# Nanobody edits against a Metatheria pyrin domain-containing protein

The site on this pyrin domain-containing protein from Metatheria posed a problem of mixed chemistry. Its helices placed leucine and isoleucine among lysines, glutamates and glutamines, so a binder had to cover nonpolar carbon without stranding the polar groups beside it.

Target sequence, possibly one domain of the protein: KSKTPVAMDQHLTSSLDELVEHELRKFKRKLYHIALKKCYKPIPWGKLEPAHCDDLAQMLVKYYGEKYALEVTLKVLKAIHQQDVADMLLKKIQQGESGLGLSLSP

Starting nanobody (VHH): QVQLVETGGGLVQAGGSLRLSCATSGFTLSDYISGWYRQAPGKERELVASILTDELQAYADSVKGRFTISRDNAKNTISLEMNSLKPDDTAVYYCNIVSLFSGGVVNWGQGTQVTVSS

Structure prediction before any mutation:
Amino acid sequence: KSKTPVAMDQHLTSSLDELVEHELRKFKRKLYHIALKKCYKPIPWGKLEPAHCDDLAQMLVKYYGEKYALEVTLKVLKAIHQQDVADMLLKKIQQGESGLGLSLSP
Amino acid sequence: QVQLVETGGGLVQAGGSLRLSCATSGFTLSDYISGWYRQAPGKERELVASILTDELQAYADSVKGRFTISRDNAKNTISLEMNSLKPDDTAVYYCNIVSLFSGGVVNWGQGTQVTVSS
């Protein structure tokens, strides 16, 4: 992993850290029950339930890969009515850096 | 070679509509986050809209309800439908893509000018 690009699990961690305890619990329950593409299996509840945000982000990437982890995270955030967190996550990744309002040169 | 080419810009009266298109080649479009940015003279480039899937999109507050981003992965096209245009929307519009595998590497098109007259 390079020091320059922000890794997917770090983007996911930052977004999950925006959730308070009861919201994170809703996220885990919704994640466990969300419909997945056929080639993927749900993360076992025994791993999800006790996970802290950084562990949860790492599991999402491990089980689903970067692209699908992002898709699933955004779907779950929207489904639990955390639209602002989902929008910020997508915008941050589009802009290539943290939520600092980056200036990108062509 | 990765290429993005914007078309559809032009001069339009306030209240009017334009549809921008971004033709892409050299990569699998569905593997990327796609977006539109704009830059007015003397201002920083700003994100206008972002799309990961047909159901996962985000917009700048200044364009919500007026602009719609879409993507056709089979035709390698990213589109921006712009309605209810205002003079403040005047800018060069750029499409871009962000790699999900290389930590957010950004590729840009050449830009297309949109000018909204009052």
């Amino acid at each position: 992993k390079s020091k320059t690009p922000v890794a997917m699990d770090q983007h996911l961690t930052s977004s999950l850290d925006e959730l308070v305890e009861h919201e994170l619990r809703k996220f885990k329950r919704k994640l466990y029950h969300i419909a997945l593409k056929k080639c993927y299996k749900p993360i076992p509840w025994g791993k999800l339930e006790p996970a802290h945000c950084d562990d949860l982000a790492q599991m999402l990437v491990k089980y689903y890969g970067e692209k699908y982890a992002l898709e699933v995270t955004l779907k779950v955030l929207k489904a639990i009515h955390q639209q602002d967190v989902a929008d910020m996550l997508l915008k941050k990744i589009q802009q290539g850096e943290s939520g600092l309002g980056l200036s990108l040169s062509p | 070679q990765v290429q993005l080419v914007e078309t559809g810009g032009g001069l339009v009266q306030a209240g009017g509509s334009l549809r921008l298109s971004c033709a892409t080649s050299g990569f699998t479009l569905s593997d990327y986050i796609s977006g539109w940015y704009r830059q007015a003279p003397g201002k920083e480039r700003e994100l206008v809209a972002s799309i990961l899937t047909d159901e996962l999109q985000a917009y700048a507050d200044s364009v919500k309800g007026r602009f719609t981003i879409s993507r056709d992965n089979a035709k390698n096209t990213i589109s921006l439908e712009m309605n209810s245009l205002k003079p403040d929307d005047t800018a060069v519009y750029y499409c871009n893509i962000v790699s999900l595998f290389s930590g957010g590497v950004v590729n840009w098109g050449q830009g297309t000018q949109v000018t909204v007259s009052s």

Nothing was measured in a lab: the structures were computed, and every effect was judged from those predictions. Numbering is sequential along each chain and follows no antibody scheme. All edits were to the binder, and each variant was made from and compared with the parent sequence, the best design up to that point.

## 1. p.Ile33Val/p.Leu52Lys

Ile33 in CDR1 had packed against target Leu90, Ile93 and Gln94, and Leu52 in CDR2 against target Leu70 and Glu71. These edits weakened predicted affinity. The binder docked differently: both new residues met target Glu18, while Lys52 also touched Val85 and formed a salt bridge with Glu23. Shrinking one hydrophobic side chain and charging another may have made the original site less attractive.

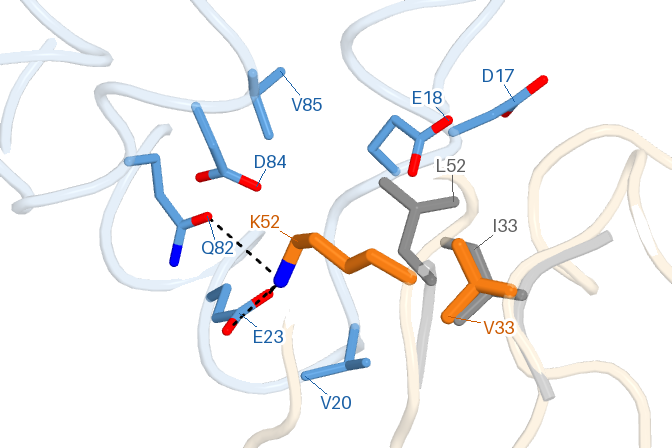
The p.Ile33Val/p.Leu52Lys edits near target Glu18, Glu23 and Val85, with the old binder laid onto the new pose (old side chains gray, new ones orange, target residues blue). In every panel, a dashed line is a polar contact in that particular model; a bond that most other predictions lack is treated as absent in the text.

## 2. p.Leu56Phe/p.Gly104Arg

Leu56 in CDR2 had rested on target Glu71, Leu74 and Lys75, while Gly104 in CDR3 had no steady contact. After these edits, the binder was predicted to hold on far more tightly, and the variant became the parent sequence. Phe56 covered target Leu74 and Lys75, Arg104 reached target Pro5, and binder Glu55 gained a salt bridge with target Lys78, although packing on Glu71 was lost. A flat ring plausibly suited the leucine and the lysine's carbon chain, but neither edit was tried alone.

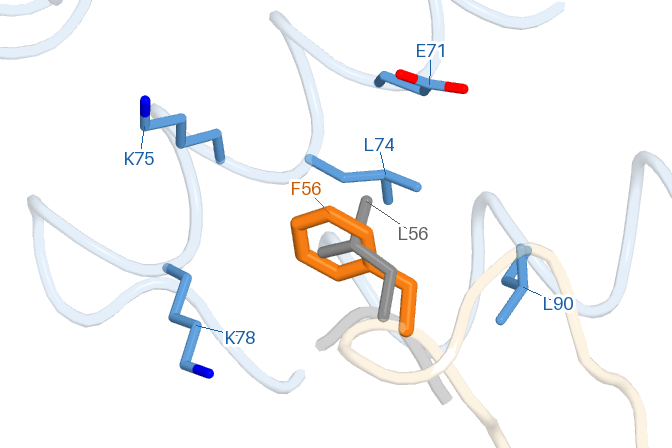
The p.Leu56Phe edit among target Glu71, Leu74, Lys75 and Lys78.

## 3. p.Ile33Gln/p.Gly35His

Ile33 had covered target Leu90, Ile93 and Gln94, which nearby Gly35 approached only at Gln94. In terms of predicted binding, the pair was a large step backward. No reliable docking emerged. An amide probably suited the nonpolar patch poorly, and histidine may have crowded the space that glycine left open.

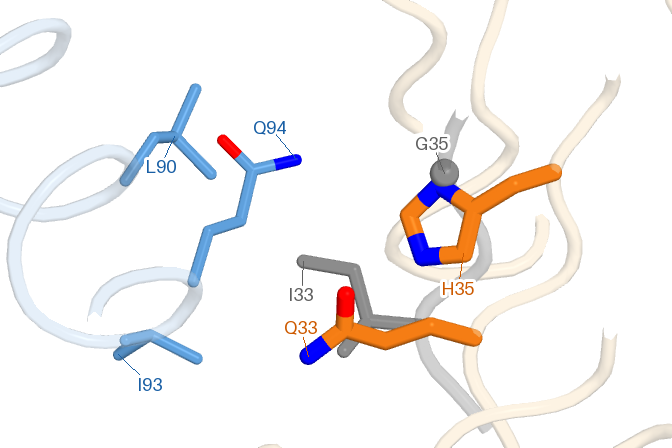
The p.Ile33Gln/p.Gly35His edits beside target Leu90, Ile93 and Gln94.

## 4. p.Ile33Leu/p.Gln57Ala/p.Phe101Tyr

Ile33 had sat on the same patch, Gln57 in CDR2 had grazed target Asp87 and Leu90, and Phe101 in CDR3 had leaned on target Glu66. The modelled interaction gained strength, and all three edits were carried forward. Each new residue kept its predecessor's partners, while binder Leu52 moved from target Leu90 back to Glu71. Leucine may have fitted better, or the tyrosine hydroxyl may have suited its acidic neighbor, but the contacts did not single out a cause.

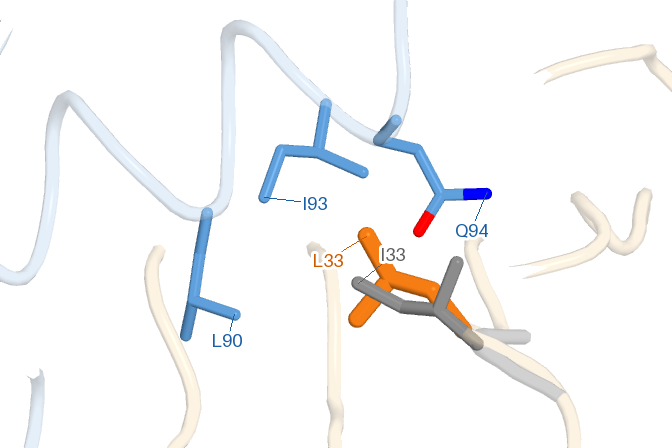
The p.Ile33Leu edit beside target Leu90, Ile93 and Gln94.

## 5. p.Leu33Asn/p.Val98Tyr

Leu33 had packed on target Leu90, Ile93 and Gln94, and Val98 in CDR3 on Gln94. What followed from these edits was severe impairment of predicted binding. The model could not place the binder with confidence. Asparagine is close to leucine in size but polar, and tyrosine is much bulkier than valine, so either could have disturbed the fit around target Gln94.

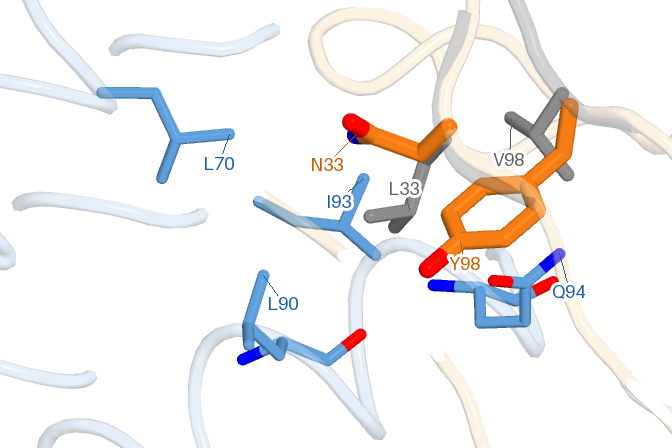
The p.Leu33Asn/p.Val98Tyr variant laid onto the earlier design's pose, near target Leu70, Leu90, Ile93 and Gln94.

## 6. p.Leu33Arg/p.Ile51Val/p.Tyr59Asp

Leu33 had covered the patch at target Leu90 and Ile93. In CDR2, Ile51 had skimmed target Gln94, and Tyr59 had made a backbone hydrogen bond with target Lys91. These edits sharply weakened predicted affinity, and no dependable complex was found. A long, charged arginine over nonpolar residues was a likely liability, though the other edits may have contributed.

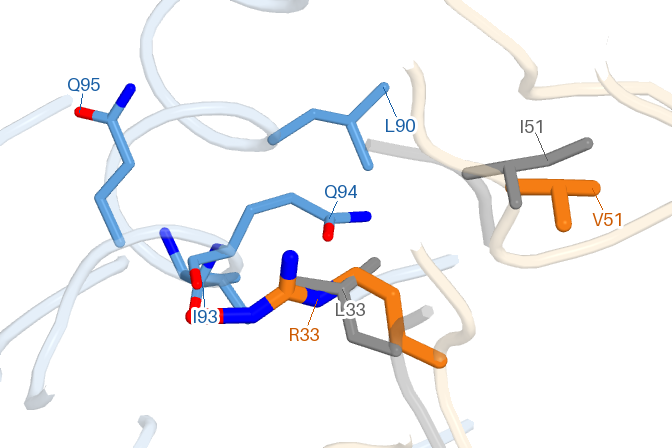
The p.Leu33Arg/p.Ile51Val edits near target Leu90, Ile93, Gln94 and Gln95.

## 7. p.Leu52Val/p.Leu100Met/p.Gly103Asn

Leu52 had touched target Leu70 and Glu71. In CDR3, Leu100 had lain against target Lys67, and Gly103 had brushed target Pro5. After these edits, the binder was expected to hold on more loosely. Val52 touched only target Leu90, whereas Met100 added target Met8 and Leu70, and Asn103 hydrogen-bonded to target His11 and the Val6 backbone. The shorter reach of valine, or the loss of a flexible glycine, may have outweighed those additions.

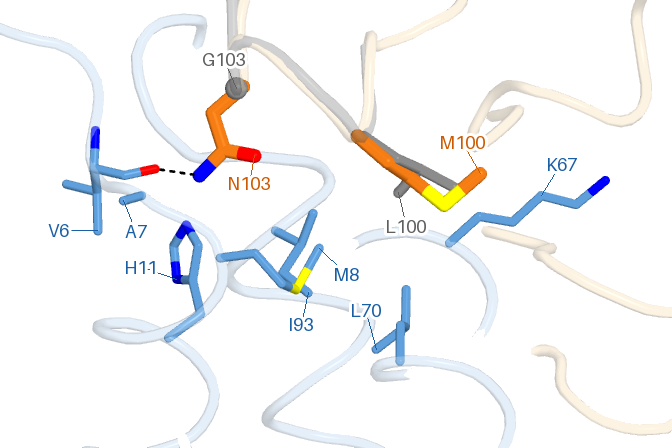
The p.Leu100Met/p.Gly103Asn edits among target Val6, Met8, His11, Lys67 and Leu70.

## 8. p.Ser30Ala/p.Leu33Gln/p.Phe56Glu

Ser30 in CDR1 had made a backbone hydrogen bond with target Lys67. Leu33 had covered target Leu90, Ile93 and Gln94, and Phe56 target Leu74 and Lys75. For predicted binding, this set was a major setback. The binder's placement was too uncertain to read contacts from. Making two hydrophobic contact residues polar probably cost more than any attraction between Glu56 and the target's lysines could repay.

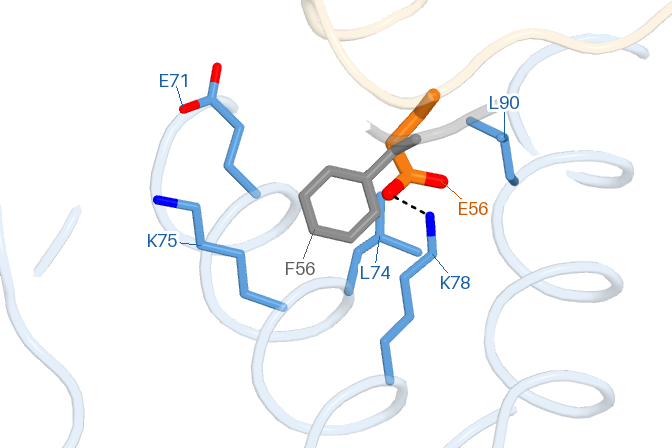
The p.Phe56Glu edit near target Leu74, Lys75 and Lys78.

## 9. p.Ser30Glu/p.Leu33Tyr/p.Ser50Thr

Ser30 had bonded to target Lys67, Leu33 had packed on target Leu90, Ile93 and Gln94, and Ser50 in CDR2 had hydrogen-bonded to Gln94. The modelled interaction lost much of its strength. Glu30 and Thr50 kept those bonds, but Tyr33 missed target Leu90, which Thr50 now touched. Binder Leu52, Val98 and Tyr101 each lost a contact, suggesting that the extra bulk held the surfaces apart.

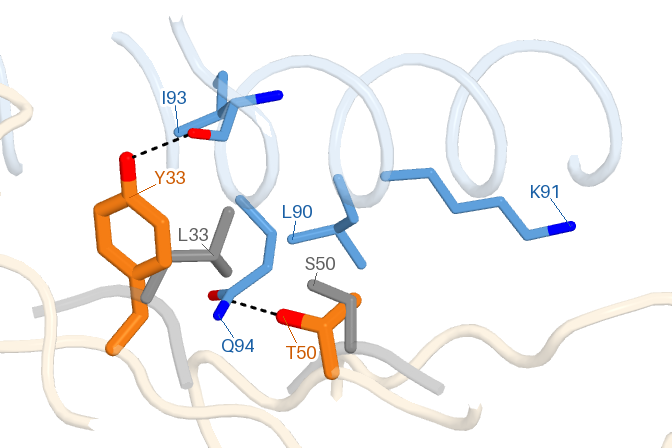
The p.Leu33Tyr/p.Ser50Thr edits around target Leu90, Ile93 and Gln94.

## 10. p.Val98His/p.Leu100Tyr

Val98 had rested on target Gln94, and Leu100 on target Lys67. The computed result of these edits was heavily impaired binding. His98 added target Ile93 and Tyr100 added target Leu70, but the binder shifted. Its Asn96 lost a hydrogen bond to target Gln94 as Tyr37 gained one, and Arg104 left target Pro5. The larger rings may have fitted only by displacing the binder.

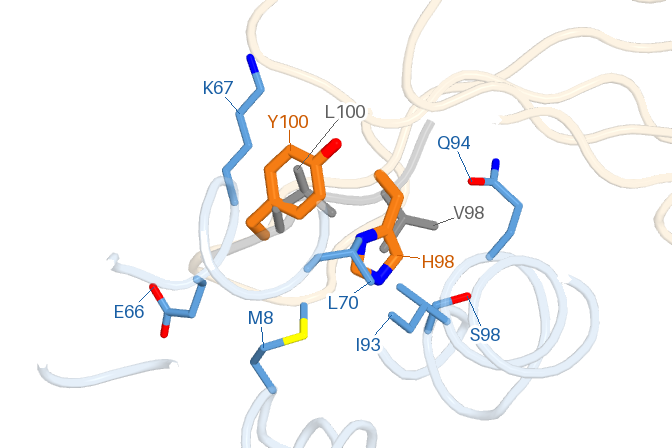
The p.Val98His/p.Leu100Tyr edits near target Lys67, Leu70, Ile93 and Gln94.

## 11. p.Phe56Ile/p.Tyr101Gln

Phe56 had covered target Leu74 and Lys75, and Tyr101 had packed on target Glu66. Replacing both rings weakened predicted affinity. Ile56 touched target Glu71, Leu74 and Lys75, as the original leucine had, while Gln101 scarcely reached Glu66. This fitted a preference for an aromatic surface at one or both positions.

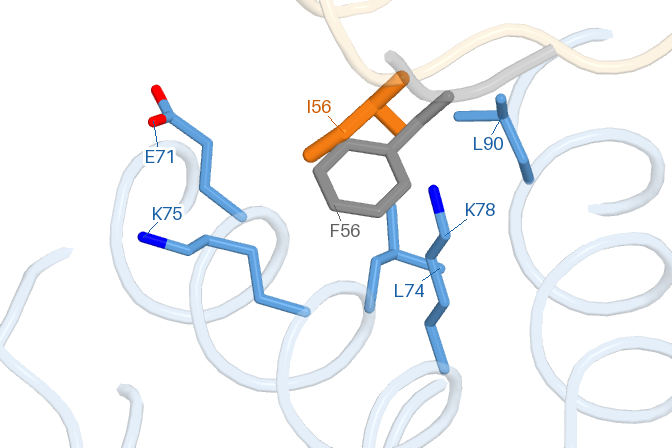
The p.Phe56Ile edit among target Glu71, Leu74 and Lys75.

## 12. p.Ile51Leu/p.Ala57Pro/p.Tyr101Phe

Ile51 had lightly touched target Gln94, Ala57 had grazed target Asp87 and Leu90, and Tyr101 had leaned on target Glu66. After these edits, the binder was predicted to grip more loosely. The contacts were unchanged and offered no explanation. Proline may have strained CDR2, or the tyrosine hydroxyl may have mattered.

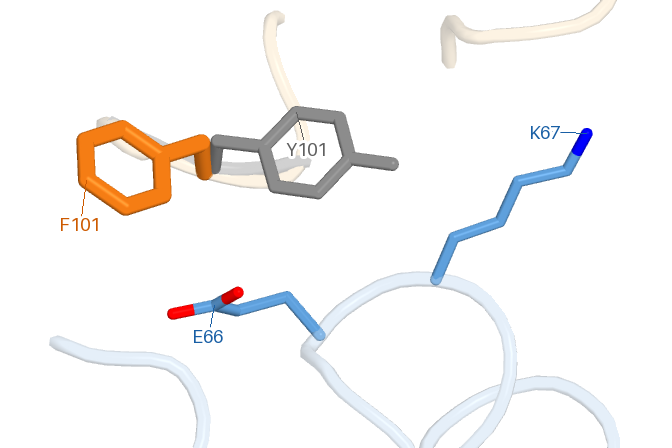
The p.Tyr101Phe edit beside target Glu66 and Lys67.

## 13. p.Ser34Ala/p.Val105Asn

Ser34 in CDR1 had made only glancing contact with target Gln94, and Val105 in CDR3 had no steady partner. In terms of predicted binding, the pair was an improvement, and the variant became the parent sequence. Neither new side chain added a contact. Instead, Tyr37 and the Gly35 backbone gained hydrogen bonds to target Gln94, while Asn96 lost its own. The benefit was probably indirect, through a better seating of that glutamine.

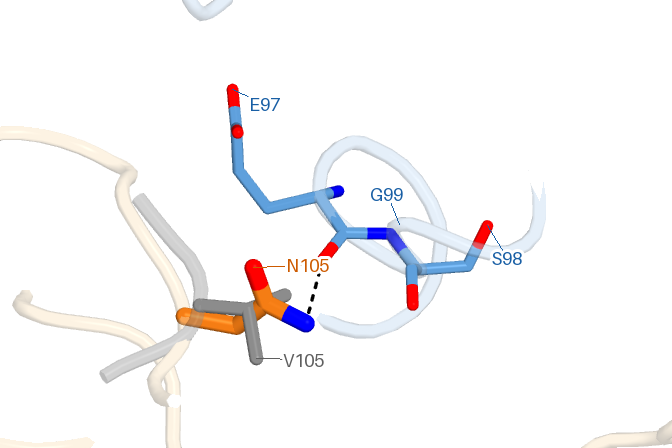
The p.Val105Asn edit near target Glu97, Ser98 and Gly99.

## 14. p.Ile51Trp/p.Tyr59Asp

Ile51 had skimmed target Gln94, and the Tyr59 backbone had bonded to target Lys91. The predicted interaction lost a great deal of strength. Neither new residue held a steady contact, and hydrogen bonds from binder Leu33, Gly35 and Tyr37 to target Gln94 disappeared, with one gained at Ala34. Position 51 usually faces the nanobody core, so tryptophan may have distorted the binding face, although Asp59 had now appeared in two much weaker predictions.

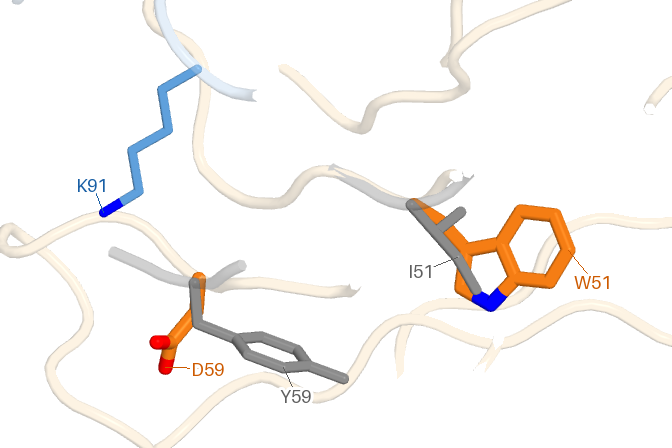
The p.Ile51Trp/p.Tyr59Asp edits with target Lys91.

## 15. p.Ser30Asp/p.Leu33Ser/p.Ala34Tyr

Ser30 had bonded to target Lys67 through both backbone and side chain. Leu33 had covered target Leu90, Ile93 and Gln94, and Ala34 had brushed Gln94. What followed in the model was impaired binding. Asp30 kept only the backbone bond, and Ser33 gave up the packing, though it and the Tyr34 backbone hydrogen-bonded to target Gln94. Binder Ser50 lost its bond to that residue. The penalty was milder than in other variants with a polar residue at 33, perhaps because serine was small enough to avoid crowding.

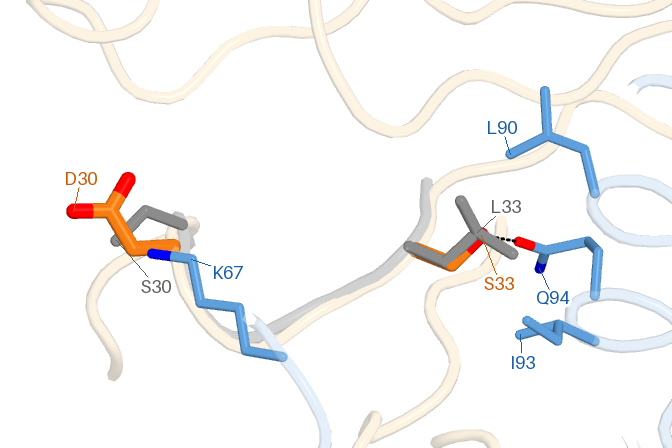
The p.Ser30Asp/p.Leu33Ser edits near target Lys67, Leu90, Ile93 and Gln94.

## 16. p.Ser50His/p.Tyr101Gly

Ser50 had hydrogen-bonded to target Gln94, and Tyr101 had packed on target Glu66. These edits greatly weakened predicted affinity. His50 pressed on target Leu90 and Gln94 without that bond, and Gly101 hardly met Glu66. The binder shifted, losing the Asp31 salt bridge to target Lys67 and two backbone bonds to Gln94. New bonds from binder Asn96 and Ser102 apparently could not offset a crowded center and a missing ring.

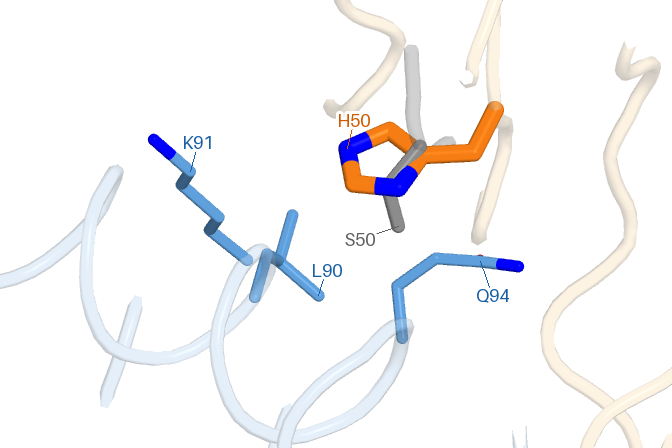
The p.Ser50His edit beside target Leu90, Lys91 and Gln94.

## 17. p.Ser102Thr/p.Arg104Gln

In CDR3, Ser102 had grazed target Pro5 and Arg104 had packed against it. After these edits, the binder was predicted to hold on about as tightly as the parent sequence, which was retained. Both contacts persisted, suggesting that position 104 did not need a positive charge to lie against the proline.

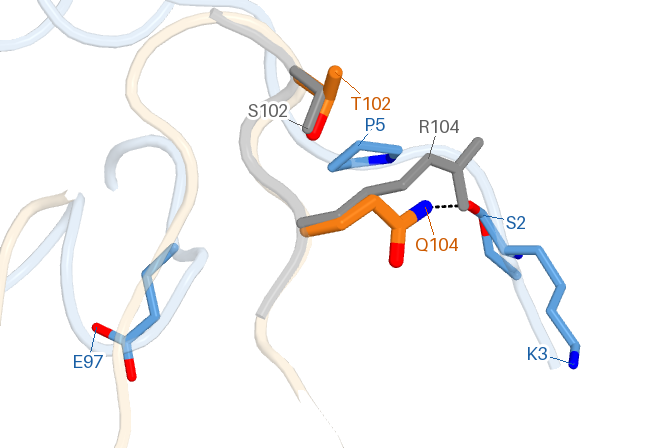
The p.Ser102Thr/p.Arg104Gln edits near target Lys3 and Pro5.

## 18. p.Leu100Tyr/p.Asn105Arg

Leu100 had rested on target Lys67, while Asn105 had no steady contact. For predicted binding, this pair was neither a gain nor a loss, and it was not carried forward. Tyr100 added target Leu70, and Arg105 hydrogen-bonded to the backbone of target Gln94 and Gln95, but binder Asp31 lost its salt bridge. These changes may have cancelled. Tolerance of Tyr100 here pointed to His98 as the likelier problem in variant 10, unless Arg105 was masking a cost.

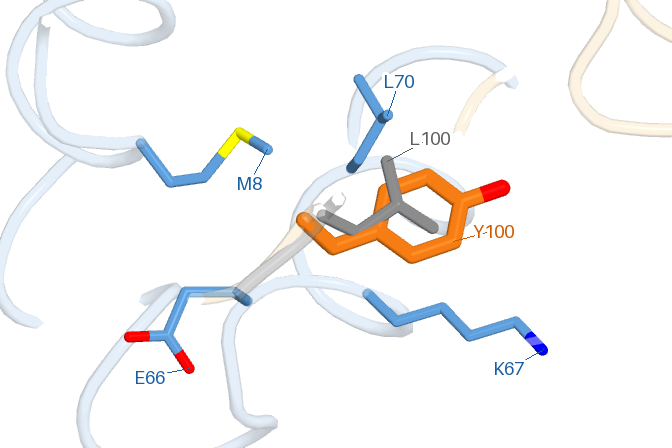
The p.Leu100Tyr edit near target Met8, Glu66, Lys67 and Leu70.

## The resulting design

Variant 13 was the best overall, with a confidently modelled interface and predicted binding far stronger than at the start. It carried p.Leu56Phe/p.Gly104Arg, p.Ile33Leu/p.Gln57Ala/p.Phe101Tyr and p.Ser34Ala/p.Val105Asn.

Final sequence: QVQLVETGGGLVQAGGSLRLSCATSGFTLSDYLAGWYRQAPGKERELVASILTDEFAAYADSVKGRFTISRDNAKNTISLEMNSLKPDDTAVYYCNIVSLYSGRNVNWGQGTQVTVSS

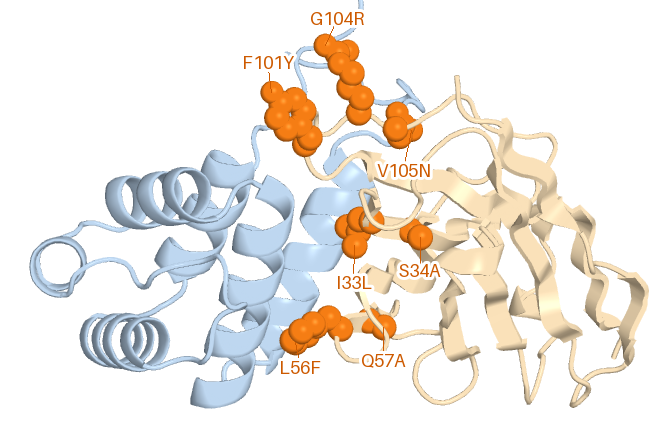
The whole final complex, with the target pale blue, the binder pale orange and the side chains that differ from the start as orange spheres.

## What the predictions favored

Because edits always came in groups, the preferences at single positions were inferences. The interface centered on target Gln94, which hydrogen-bonded to binder Tyr37, Ser50 and the backbones of Leu33 and Gly35. The predictions favored compact residues around it: glycine at 35, serine at 50 and valine at 98. Beside it, target Leu90 and Ile93 were best served by a medium aliphatic side chain at binder position 33, with leucine in the best design and isoleucine in its forerunners.

Farther out, the models favored Leu52 against target Leu70 and Glu71, an aromatic ring at 56 over target Leu74 and Lys75, and Tyr101 against target Glu66. Binder Asp31 and Glu55 paired with target Lys67 and Lys78, while framework Leu47 and the Tyr59 backbone held the region around target Lys91. Positions 100, 102, 104 and 105 appeared more tolerant.

The predictions argued against polar, charged or aromatic residues at 33, added bulk at 35, 50, 51 or 98, aspartate at 59, and removal of the rings at 56 and 101. Extra contacts at the rim did not raise predicted affinity when existing packing or bonds were lost along the way.